# Minibinder variants against a pyruvate/ketoisovalerate oxidoreductase domain protein

The target was the pyruvate/ketoisovalerate oxidoreductase catalytic domain-containing protein from Candidatus Portnoybacteria.

Target sequence: MKVEILLVGEGGQGVQTLGDILAKAAYNDGYWPYSKCGYTPAARGGEVIASVIIADETQIYPLVEKADYIFILSRNESLEFVKNKITEKTRIVSVDAAFPKTIKIKHPIIVKNEDKEIPLNIFMLKIIQKIITVPSTKSVEKAIQDILGKKRVEREKN

Starting minibinder: MTKQEKGVLLWYAADAILDEIGDPEINNRLAVLLIDNFKEYTALDVNTPEEAIELMRELVAELRKQ

This is the structural model for those sequences.
Amino acid sequence: MKVEILLVGEGGQGVQTLGDILAKAAYNDGYWPYSKCGYTPAARGGEVIASVIIADETQIYPLVEKADYIFILSRNESLEFVKNKITEKTRIVSVDAAFPKTIKIKHPIIVKNEDKEIPLNIFMLKIIQKIITVPSTKSVEKAIQDILGKKRVEREKN
Amino acid sequence: MTKQEKGVLLWYAADAILDEIGDPEINNRLAVLLIDNFKEYTALDVNTPEEAIELMRELVAELRKQ
Repeated sequence: MKVEILLVGEGGQGVQTLGDILAKAAYNDGYWPYSKCGYTPAARGGEVIASVIIADETQIYPLVEKADYIFILSRNESLEFVKNKITEKTRIVSVDAAFPKTIKIKHPIIVKNEDKEIPLNIFMLKIIQKIITVPSTKSVEKAIQDILGKKRVEREKN
Repeated sequence: MTKQEKGVLLWYAADAILDEIGDPEINNRLAVLLIDNFKEYTALDVNTPEEAIELMRELVAELRKQ
């Protein structure tokens, strides 16, 4: 079993944190997670892409080559940076209803965060838990508390 | 079967009928319906692909009445 995930957003949307939560939860479930976050070469302070791999075996060269899932927290134009990783089986879930002409997506899922008090990365995390099998909901909730509990307290003090 | 495993079964079933539906708006409304009612649908006694596909067809029929 191997699940390849791309998380695509902008700086300040907590994309790295989302990837970290998934990886930590997967590790706590006994999987072999990999998580890497970086900016696209063409964007400064713009696009952030987190690559998350969850597998039941170690990976010698863990790279997202054919995404099983792409979760977009910003704009669908960001798909240009990862379009070579999209296949007919890739499930795309996005907050943006507008898709660029150059990228053909057959059946995207368009979601809307209607609760402004919920950060976008947490909103998307809840969607992720409803779409993919791993990591378990219990481990994700624990990872949220361990990672975001500290960050939420710091934000509220500011 | 965990709630997440049931969810993946339901998503498999929804994917299996996408071309049959042939309507992007209905496809998205079905997806949103599953997301918004995830707890309820994963609690159903639906344990096979065939049962899940039948459920998806019923949901699509209800969506088309609207």

All structures and binding effects described here were predicted by computation, not measured at the bench.

## Mutant 1: p.Val32Arg + p.Phe38Gln

Two hydrophobic residues on binder helix 2 became polar. Their original contacts were unknown, because the starting design could not be placed reliably on the target. With both swaps in, the binder was predicted to bind more loosely, so the start remained the working design. The mutant had no dependable placement either, leaving the cause open.

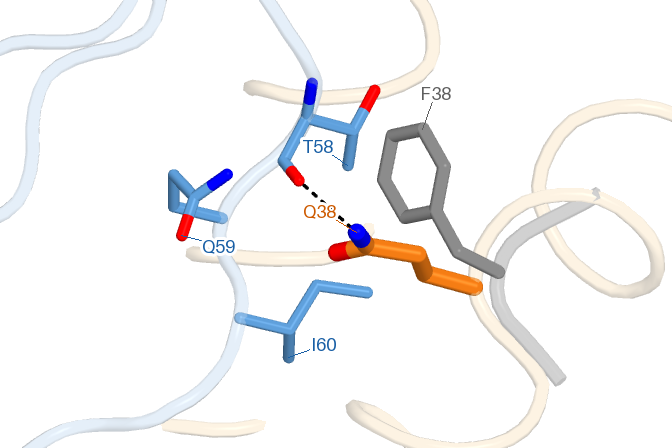
The p.Phe38Gln swap near target Thr58, Gln59 and Ile60, with the old binder laid onto the new pose (old side chain gray, new one orange, target residues blue). Here and below, any dashes link polar atoms that lie close in one sampled model; only those that persist from model to model count as bonds in the text.

## Mutant 2: p.Leu18Ser + p.Asn27Leu

The binder lost a leucine on helix 1 and gained one on helix 2, at positions with no known partners. Predicted recognition of the target was poorer than in the working design. The binding mode stayed uncertain, and neither swap could be blamed separately.

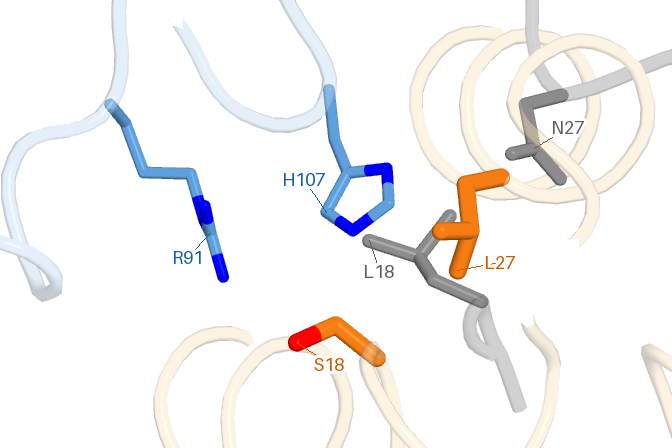
The p.Leu18Ser + p.Asn27Leu swaps with target Arg91 and His107.

## Mutant 3: p.Asn28Ser

Binder Asn28 on helix 2, its contacts undefined, was shortened to serine. Against the working design, the computed outcome was negative for binding. The amide's longer reach may have mattered, though no trustworthy complex was available to show it.

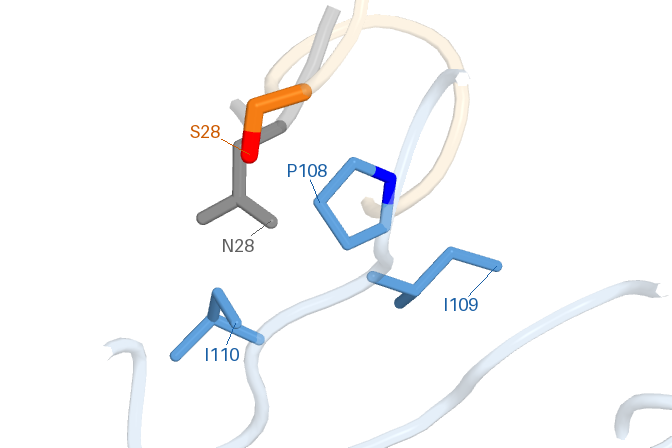
The p.Asn28Ser swap beside target Pro108, Ile109 and Ile110.

## Mutant 4: p.Trp11Phe + p.Asp15Leu

On binder helix 1, Trp11 became a smaller aromatic and Asp15 became hydrophobic; neither had assignable contacts. Once these swaps were made, the modelled binder held the target more loosely. Its position remained unresolved, so contacts offered no explanation.

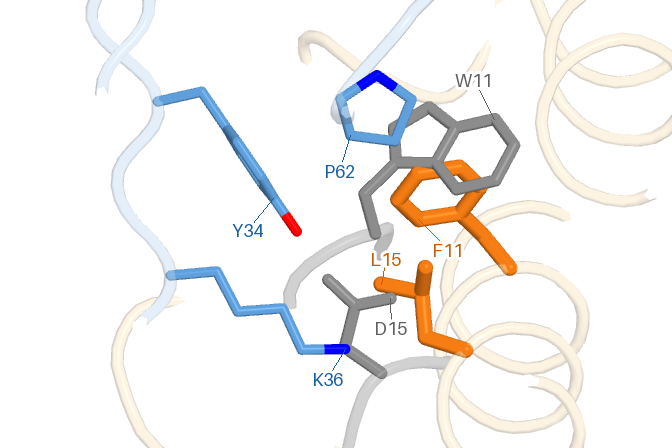
The p.Trp11Phe + p.Asp15Leu swaps near target Tyr34, Lys36 and Pro62, with the old binder overlaid on the new pose.

## Mutant 5: p.Val8Gln + p.Trp11Ser

Binder Val8 and Trp11, about a turn apart on helix 1 and without established partners, both became polar. Recognition was predicted to fall below that of the working design. Losing hydrophobic surface was a possible cause, but the model was too uncertain to confirm it.

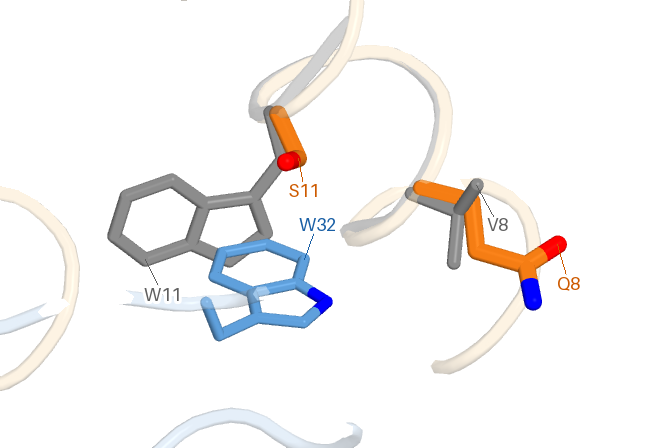
The p.Val8Gln + p.Trp11Ser swaps near target Trp32, with the old binder overlaid on the new pose.

## Mutant 6: p.Gln4Met + p.Glu5Asp + p.Ile35Val

Binder Gln4 on helix 1 lost its amide, while neighbouring Glu5 and helix 2's Ile35 each lost a carbon. What they had touched was unknown. The computed comparison with the working design came out negative for binding. No clear docking emerged to separate the three effects.

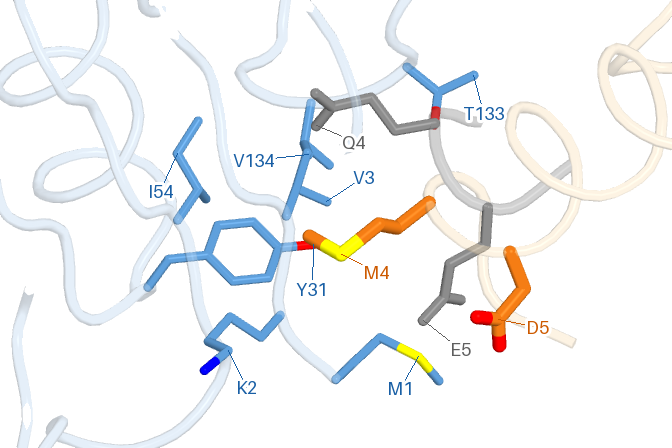
The p.Gln4Met + p.Glu5Asp swaps near target Met1, Tyr31, Thr133 and Val134, with the old binder overlaid on the new pose.

## Mutant 7: p.Trp11Tyr + p.Ala31Phe

Tyrosine replaced binder Trp11 on helix 1, and a bulky ring replaced the Ala31 methyl on helix 2, again without known prior contacts. Carrying this pair, the binder was expected to bind less tightly. Crowding at position 31 was conceivable, but the placement was too doubtful to tell.

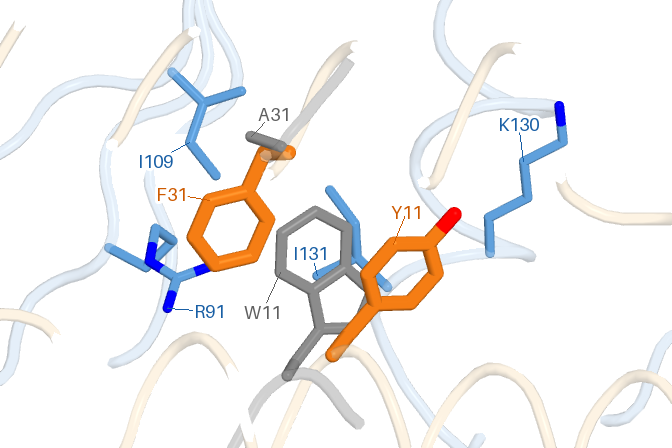
The p.Trp11Tyr + p.Ala31Phe swaps with target Arg91, Ile109, Lys130 and Ile131.

## Mutant 8: p.Asp15Ala

This swap removed the carboxylate of binder Asp15 on helix 1, whose partners were undetermined. Modelled recognition was poorer than in the working design, which was still the starting sequence. No reliable complex formed, but losses with both alanine here and leucine in mutant 4 suggested that the acid was useful.

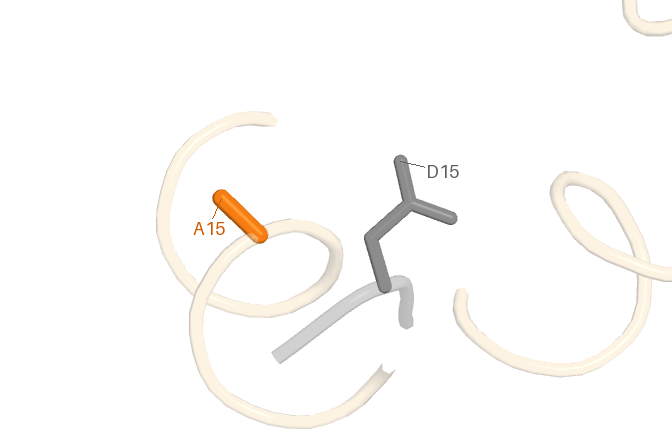
The p.Asp15Ala swap, with the old binder overlaid on the new pose and no target residue near enough to draw.

## Mutant 9: p.Asn27Tyr

Binder Asn27 on helix 2, with no defined contacts, became tyrosine. The computed outcome was positive for binding, and this mutant became the working design.

The binder now had a credible placement, in which its Tyr27 hydrogen-bonded to target Arg91 and rested against target His107. Tyrosine probably suited the spot by combining a ring for packing with a polar tip. The leucine tried in mutant 2 could not have offered that side-chain hydrogen bond.

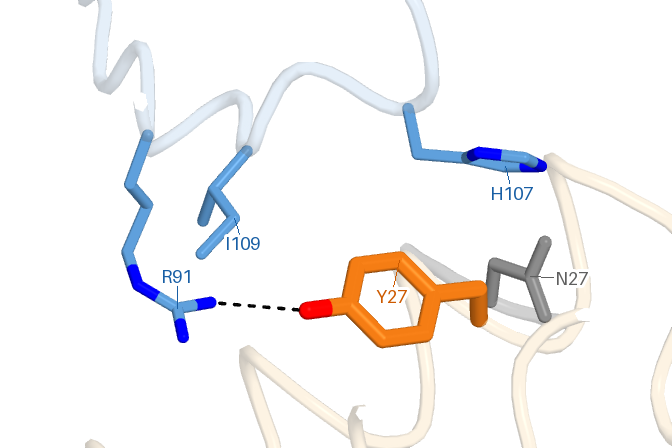
The p.Asn27Tyr swap with target Arg91, His107 and Ile109.

## Mutant 10: p.Leu18Tyr + p.Lys39Asp

Binder Leu18 on helix 1 had leaned on target His107, while binder Lys39 on helix 2 had no lasting contact. With tyrosine and aspartate installed, the binder was predicted to bind more tightly, and both swaps were carried forward.

Tyr18 still met target His107, and Asp39 stayed free. Elsewhere, the backbone of binder Ile35 gained a hydrogen bond to target Lys130, and binder Pro24 left target His107. A ring may have fitted the histidine better, but the charge reversal could also have helped near a basic target surface.

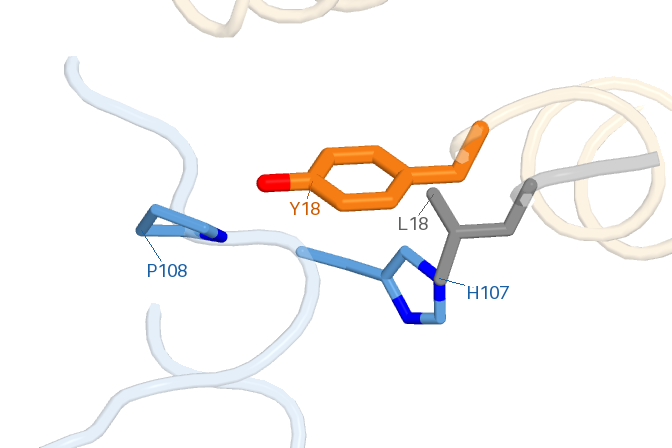
The p.Leu18Tyr swap beside target His107 and Pro108.

## Mutant 11: p.Gln4Lys + p.Trp11Leu + p.Phe38Tyr

On helix 1, binder Gln4 had hydrogen-bonded to the target backbone at Ile132, Pro135 and Thr137, and lain against Thr133 and Ser136. Binder Trp11 had touched target Ile109 and Ile131 and bonded to the backbone of target Lys130, the residue that binder Phe38 met from helix 2. Predicted recognition was greatly improved, making this the working design.

Lys4 bonded to the target backbone at Gln129, Ile132 and Pro135 and kept the same packing. Leu11 sat against target Ile131, and Tyr38 against target Lys130. Lysine's ammonium group plausibly suited a cluster of backbone carbonyls, and the smaller leucine may have let the helix settle better, although neither swap was tested alone.

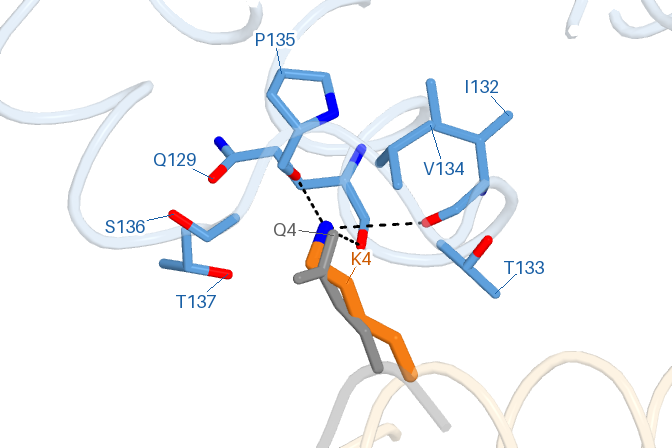
The p.Gln4Lys swap with target Gln129 and the stretch from Ile132 to Thr137.

## Mutant 12: p.Lys4Glu + p.Tyr18Ala + p.Tyr38Phe

These swaps reversed the charge of binder Lys4, which had held the target backbone, and trimmed the tyrosines lying on target His107 and Lys130. The computed result was strongly negative for binding, and the working design stood.

Glu4 touched target Thr133 and bonded to Thr137 but lost lysine's backbone bonds, as expected of a carboxylate that cannot donate to carbonyls. Ala18 and Phe38 kept their partners, while binder Asp15 came off target His107. New packing of binder Val8 on target Thr133 and a salt bridge from binder Asp19 to target Lys106 evidently did not compensate. The charge reversal was a likely cause, though losing the ring at position 18 may have contributed.

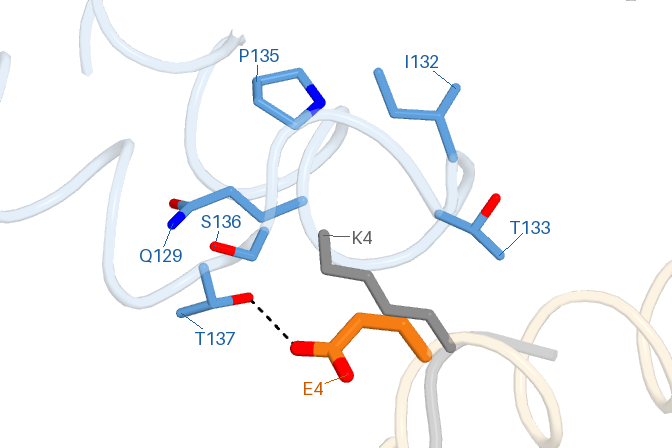
The p.Lys4Glu swap with target Gln129, Ile132, Thr133, Pro135 and Thr137.

## Mutant 13: p.Lys4Arg + p.Tyr38Phe

Binder Lys4, bonded to the target backbone at Gln129, Ile132 and Pro135, became a larger cation, and binder Tyr38 on target Lys130 lost its hydroxyl. With both changes, the binder was predicted to bind more loosely, so neither was kept.

Arg4 preserved those bonds and added one to target Thr137, yet binder Ile35 lost its packing against target Ile127. The bulkier guanidinium may have shifted the binder, gaining a polar contact at the expense of a hydrophobic one.

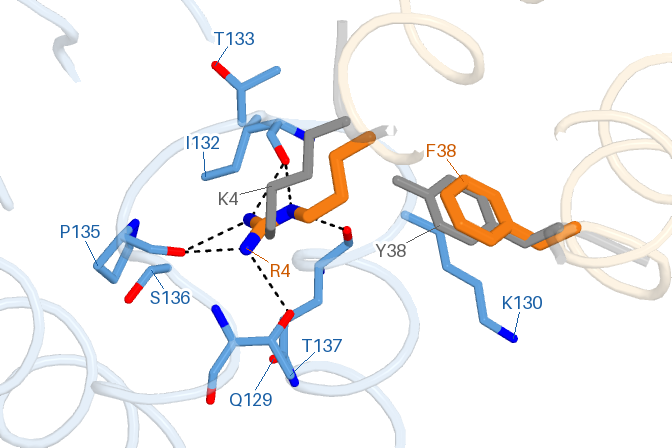
The p.Lys4Arg + p.Tyr38Phe swaps with target Gln129, Lys130, Ile132, Pro135 and Thr137.

## Mutant 14: p.Leu11Met

Binder Leu11 on helix 1, nestled against target Ile131, became methionine. Recognition was computed to be poorer than in the working design, and leucine stayed. Met11 reached target Ile109 instead, suggesting that a compact, branched side chain on Ile131 served better than a longer, flexible one.

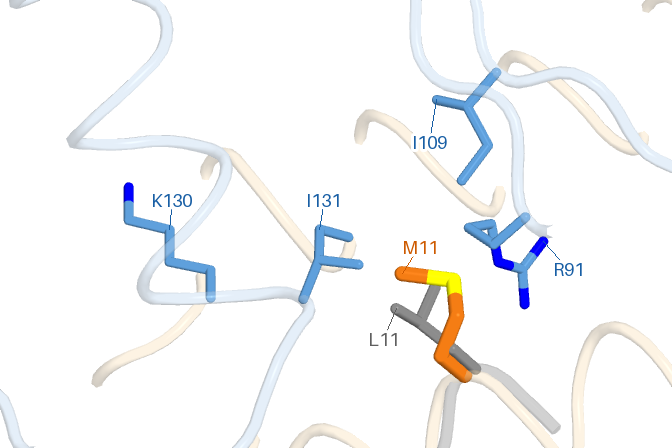
The p.Leu11Met swap with target Arg91, Ile109, Lys130 and Ile131.

## Mutant 15: p.Ala31Leu + p.Val32Asn

On helix 2, binder Ala31 had packed against target Ile109, and binder Val32 had only grazed target Ile110. Against the working design, the computed outcome was sharply negative for binding, and the pair was dropped.

Leu31 still met target Ile109 and Asn32 bonded to the backbone of target Ile110, but binder Ile35 parted from target Ile127. Leucine may have wedged the helix away. That would fit the loss with phenylalanine in mutant 7, although position 31 was never changed alone.

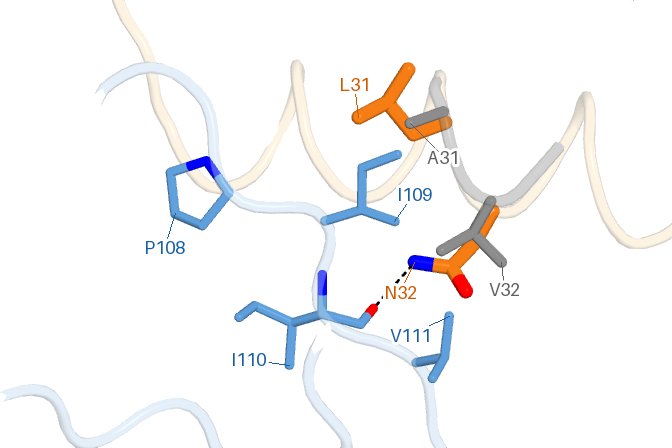
The p.Ala31Leu + p.Val32Asn swaps along target Pro108 to Val111.

## Mutant 16: p.Tyr18Ile + p.Ile35Glu

Binder Tyr18 had rested on target His107. Binder Ile35 had packed against target Ile127 and Ile131 while its backbone bonded to target Lys130. Once both were swapped, the binder was predicted to bind far more loosely, leaving the working design unchanged.

The mutant could no longer be placed with confidence. Pushing a charge into a hydrophobic patch was the likeliest problem, though removing the aromatic ring could have added to it.

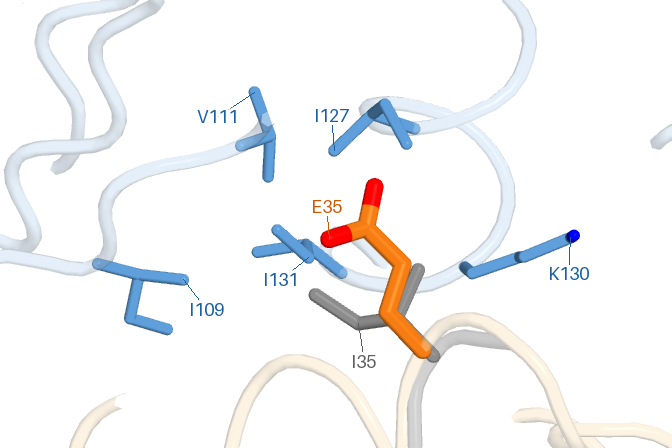
The p.Ile35Glu swap near target Ile109, Val111, Ile127, Lys130 and Ile131, with the mutant laid onto the earlier design's pose.

## Mutant 17: p.Glu54Ala

Binder Glu54 on helix 3, which had no persistent contact with the target, became alanine. Predicted recognition was about equal to that of the working design, and the swap was not retained. Ala54 found no partner either, consistent with a position outside the interface.

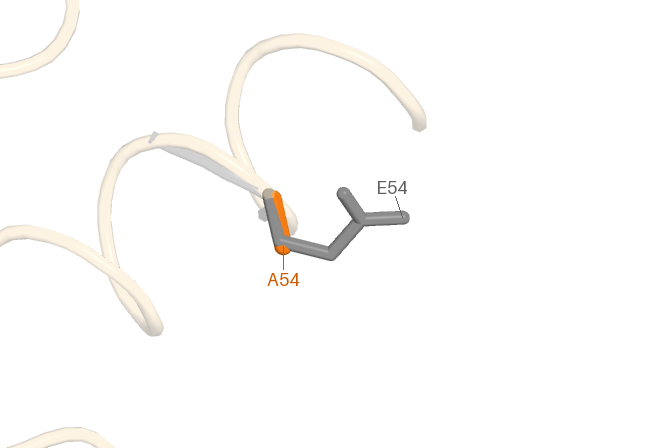
The p.Glu54Ala swap, with no target residue near enough to draw.

## Mutant 18: p.Tyr38Phe

Here the only change was removal of the hydroxyl from binder Tyr38, which lay against target Lys130. The computed outcome was essentially flat for binding, so tyrosine stayed.

Phe38 packed on the same lysine. Binder Lys4 traded its backbone bond at target Gln129 for packing and lost touch with target Ser136. The hydroxyl thus seemed dispensable, which pointed to positions 4 and 11 for the gain in mutant 11, and to arginine for the loss in mutant 13.

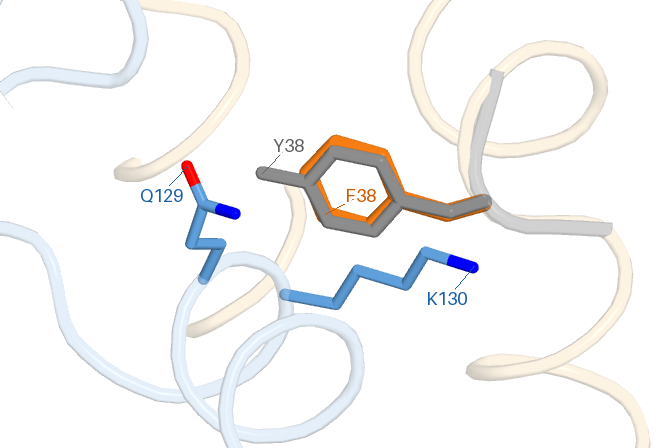
The p.Tyr38Phe swap beside target Gln129 and Lys130.

## Mutant 19: p.Glu5Gln

Binder Glu5 on helix 1, which just brushed target Thr133, became its neutral amide. With this swap, the binder was expected to bind about as before, and the working design was kept. Gln5 made the same glancing contact, so the charge there probably mattered little.

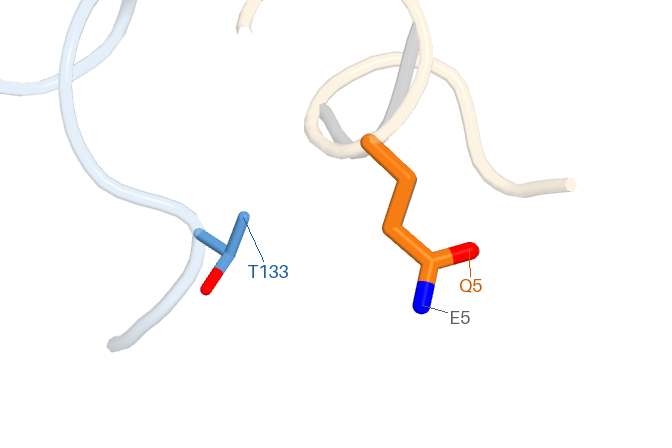
The p.Glu5Gln swap beside target Thr133.

## The best design and what the predictions favored

Mutant 11 was the best overall, with predicted binding far better than the start. It carried p.Gln4Lys + p.Trp11Leu + p.Leu18Tyr + p.Asn27Tyr + p.Phe38Tyr + p.Lys39Asp.

Final sequence: MTKKEKGVLLLYAADAIYDEIGDPEIYNRLAVLLIDNYDEYTALDVNTPEEAIELMRELVAELRKQ

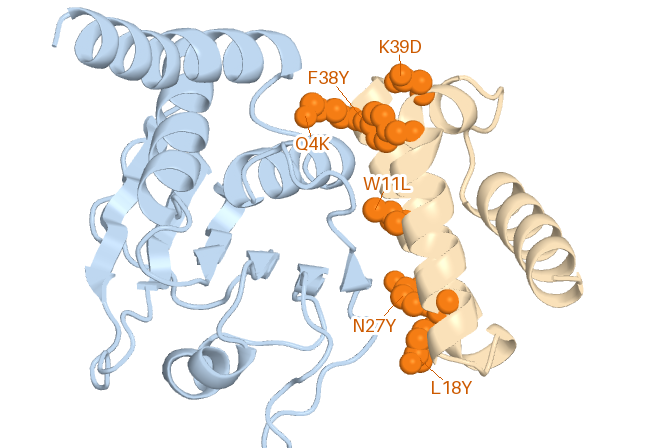
The whole final complex, with the target pale blue, the binder pale orange and side chains that differ from the start as orange spheres.

The predictions favored a hydrophobic centre flanked by polar anchors, all on binder helices 1 and 2. In the centre, binder Leu11, Ala31 and Ile35 covered target Ile109, Ile127 and Ile131, suggesting branched hydrophobic side chains at 11 and 35 and a small one at 31. Either tyrosine or phenylalanine at binder position 38 served against target Lys130.

On one flank, lysine was the preferred donor from binder position 4 to the target backbone at Gln129, Ile132 and Pro135. On the other, binder Tyr27 hydrogen-bonded and Asp15 formed a salt bridge to target Arg91, and both joined binder Tyr18 around target His107. Binder Asn28 bonded to the backbone of target Ile110, which may explain why serine fared worse.

The models argued against removing the acid at binder position 15, shortening Asn28 or putting methionine at 11. On the less direct evidence of combined swaps, they also disfavored glutamate or arginine at 4, losing the ring at 18, bulk at 31 and charge at 35. An extra hydrogen bond did not rescue predicted binding in the mutants where binder Ile35 lost contact with target Ile127.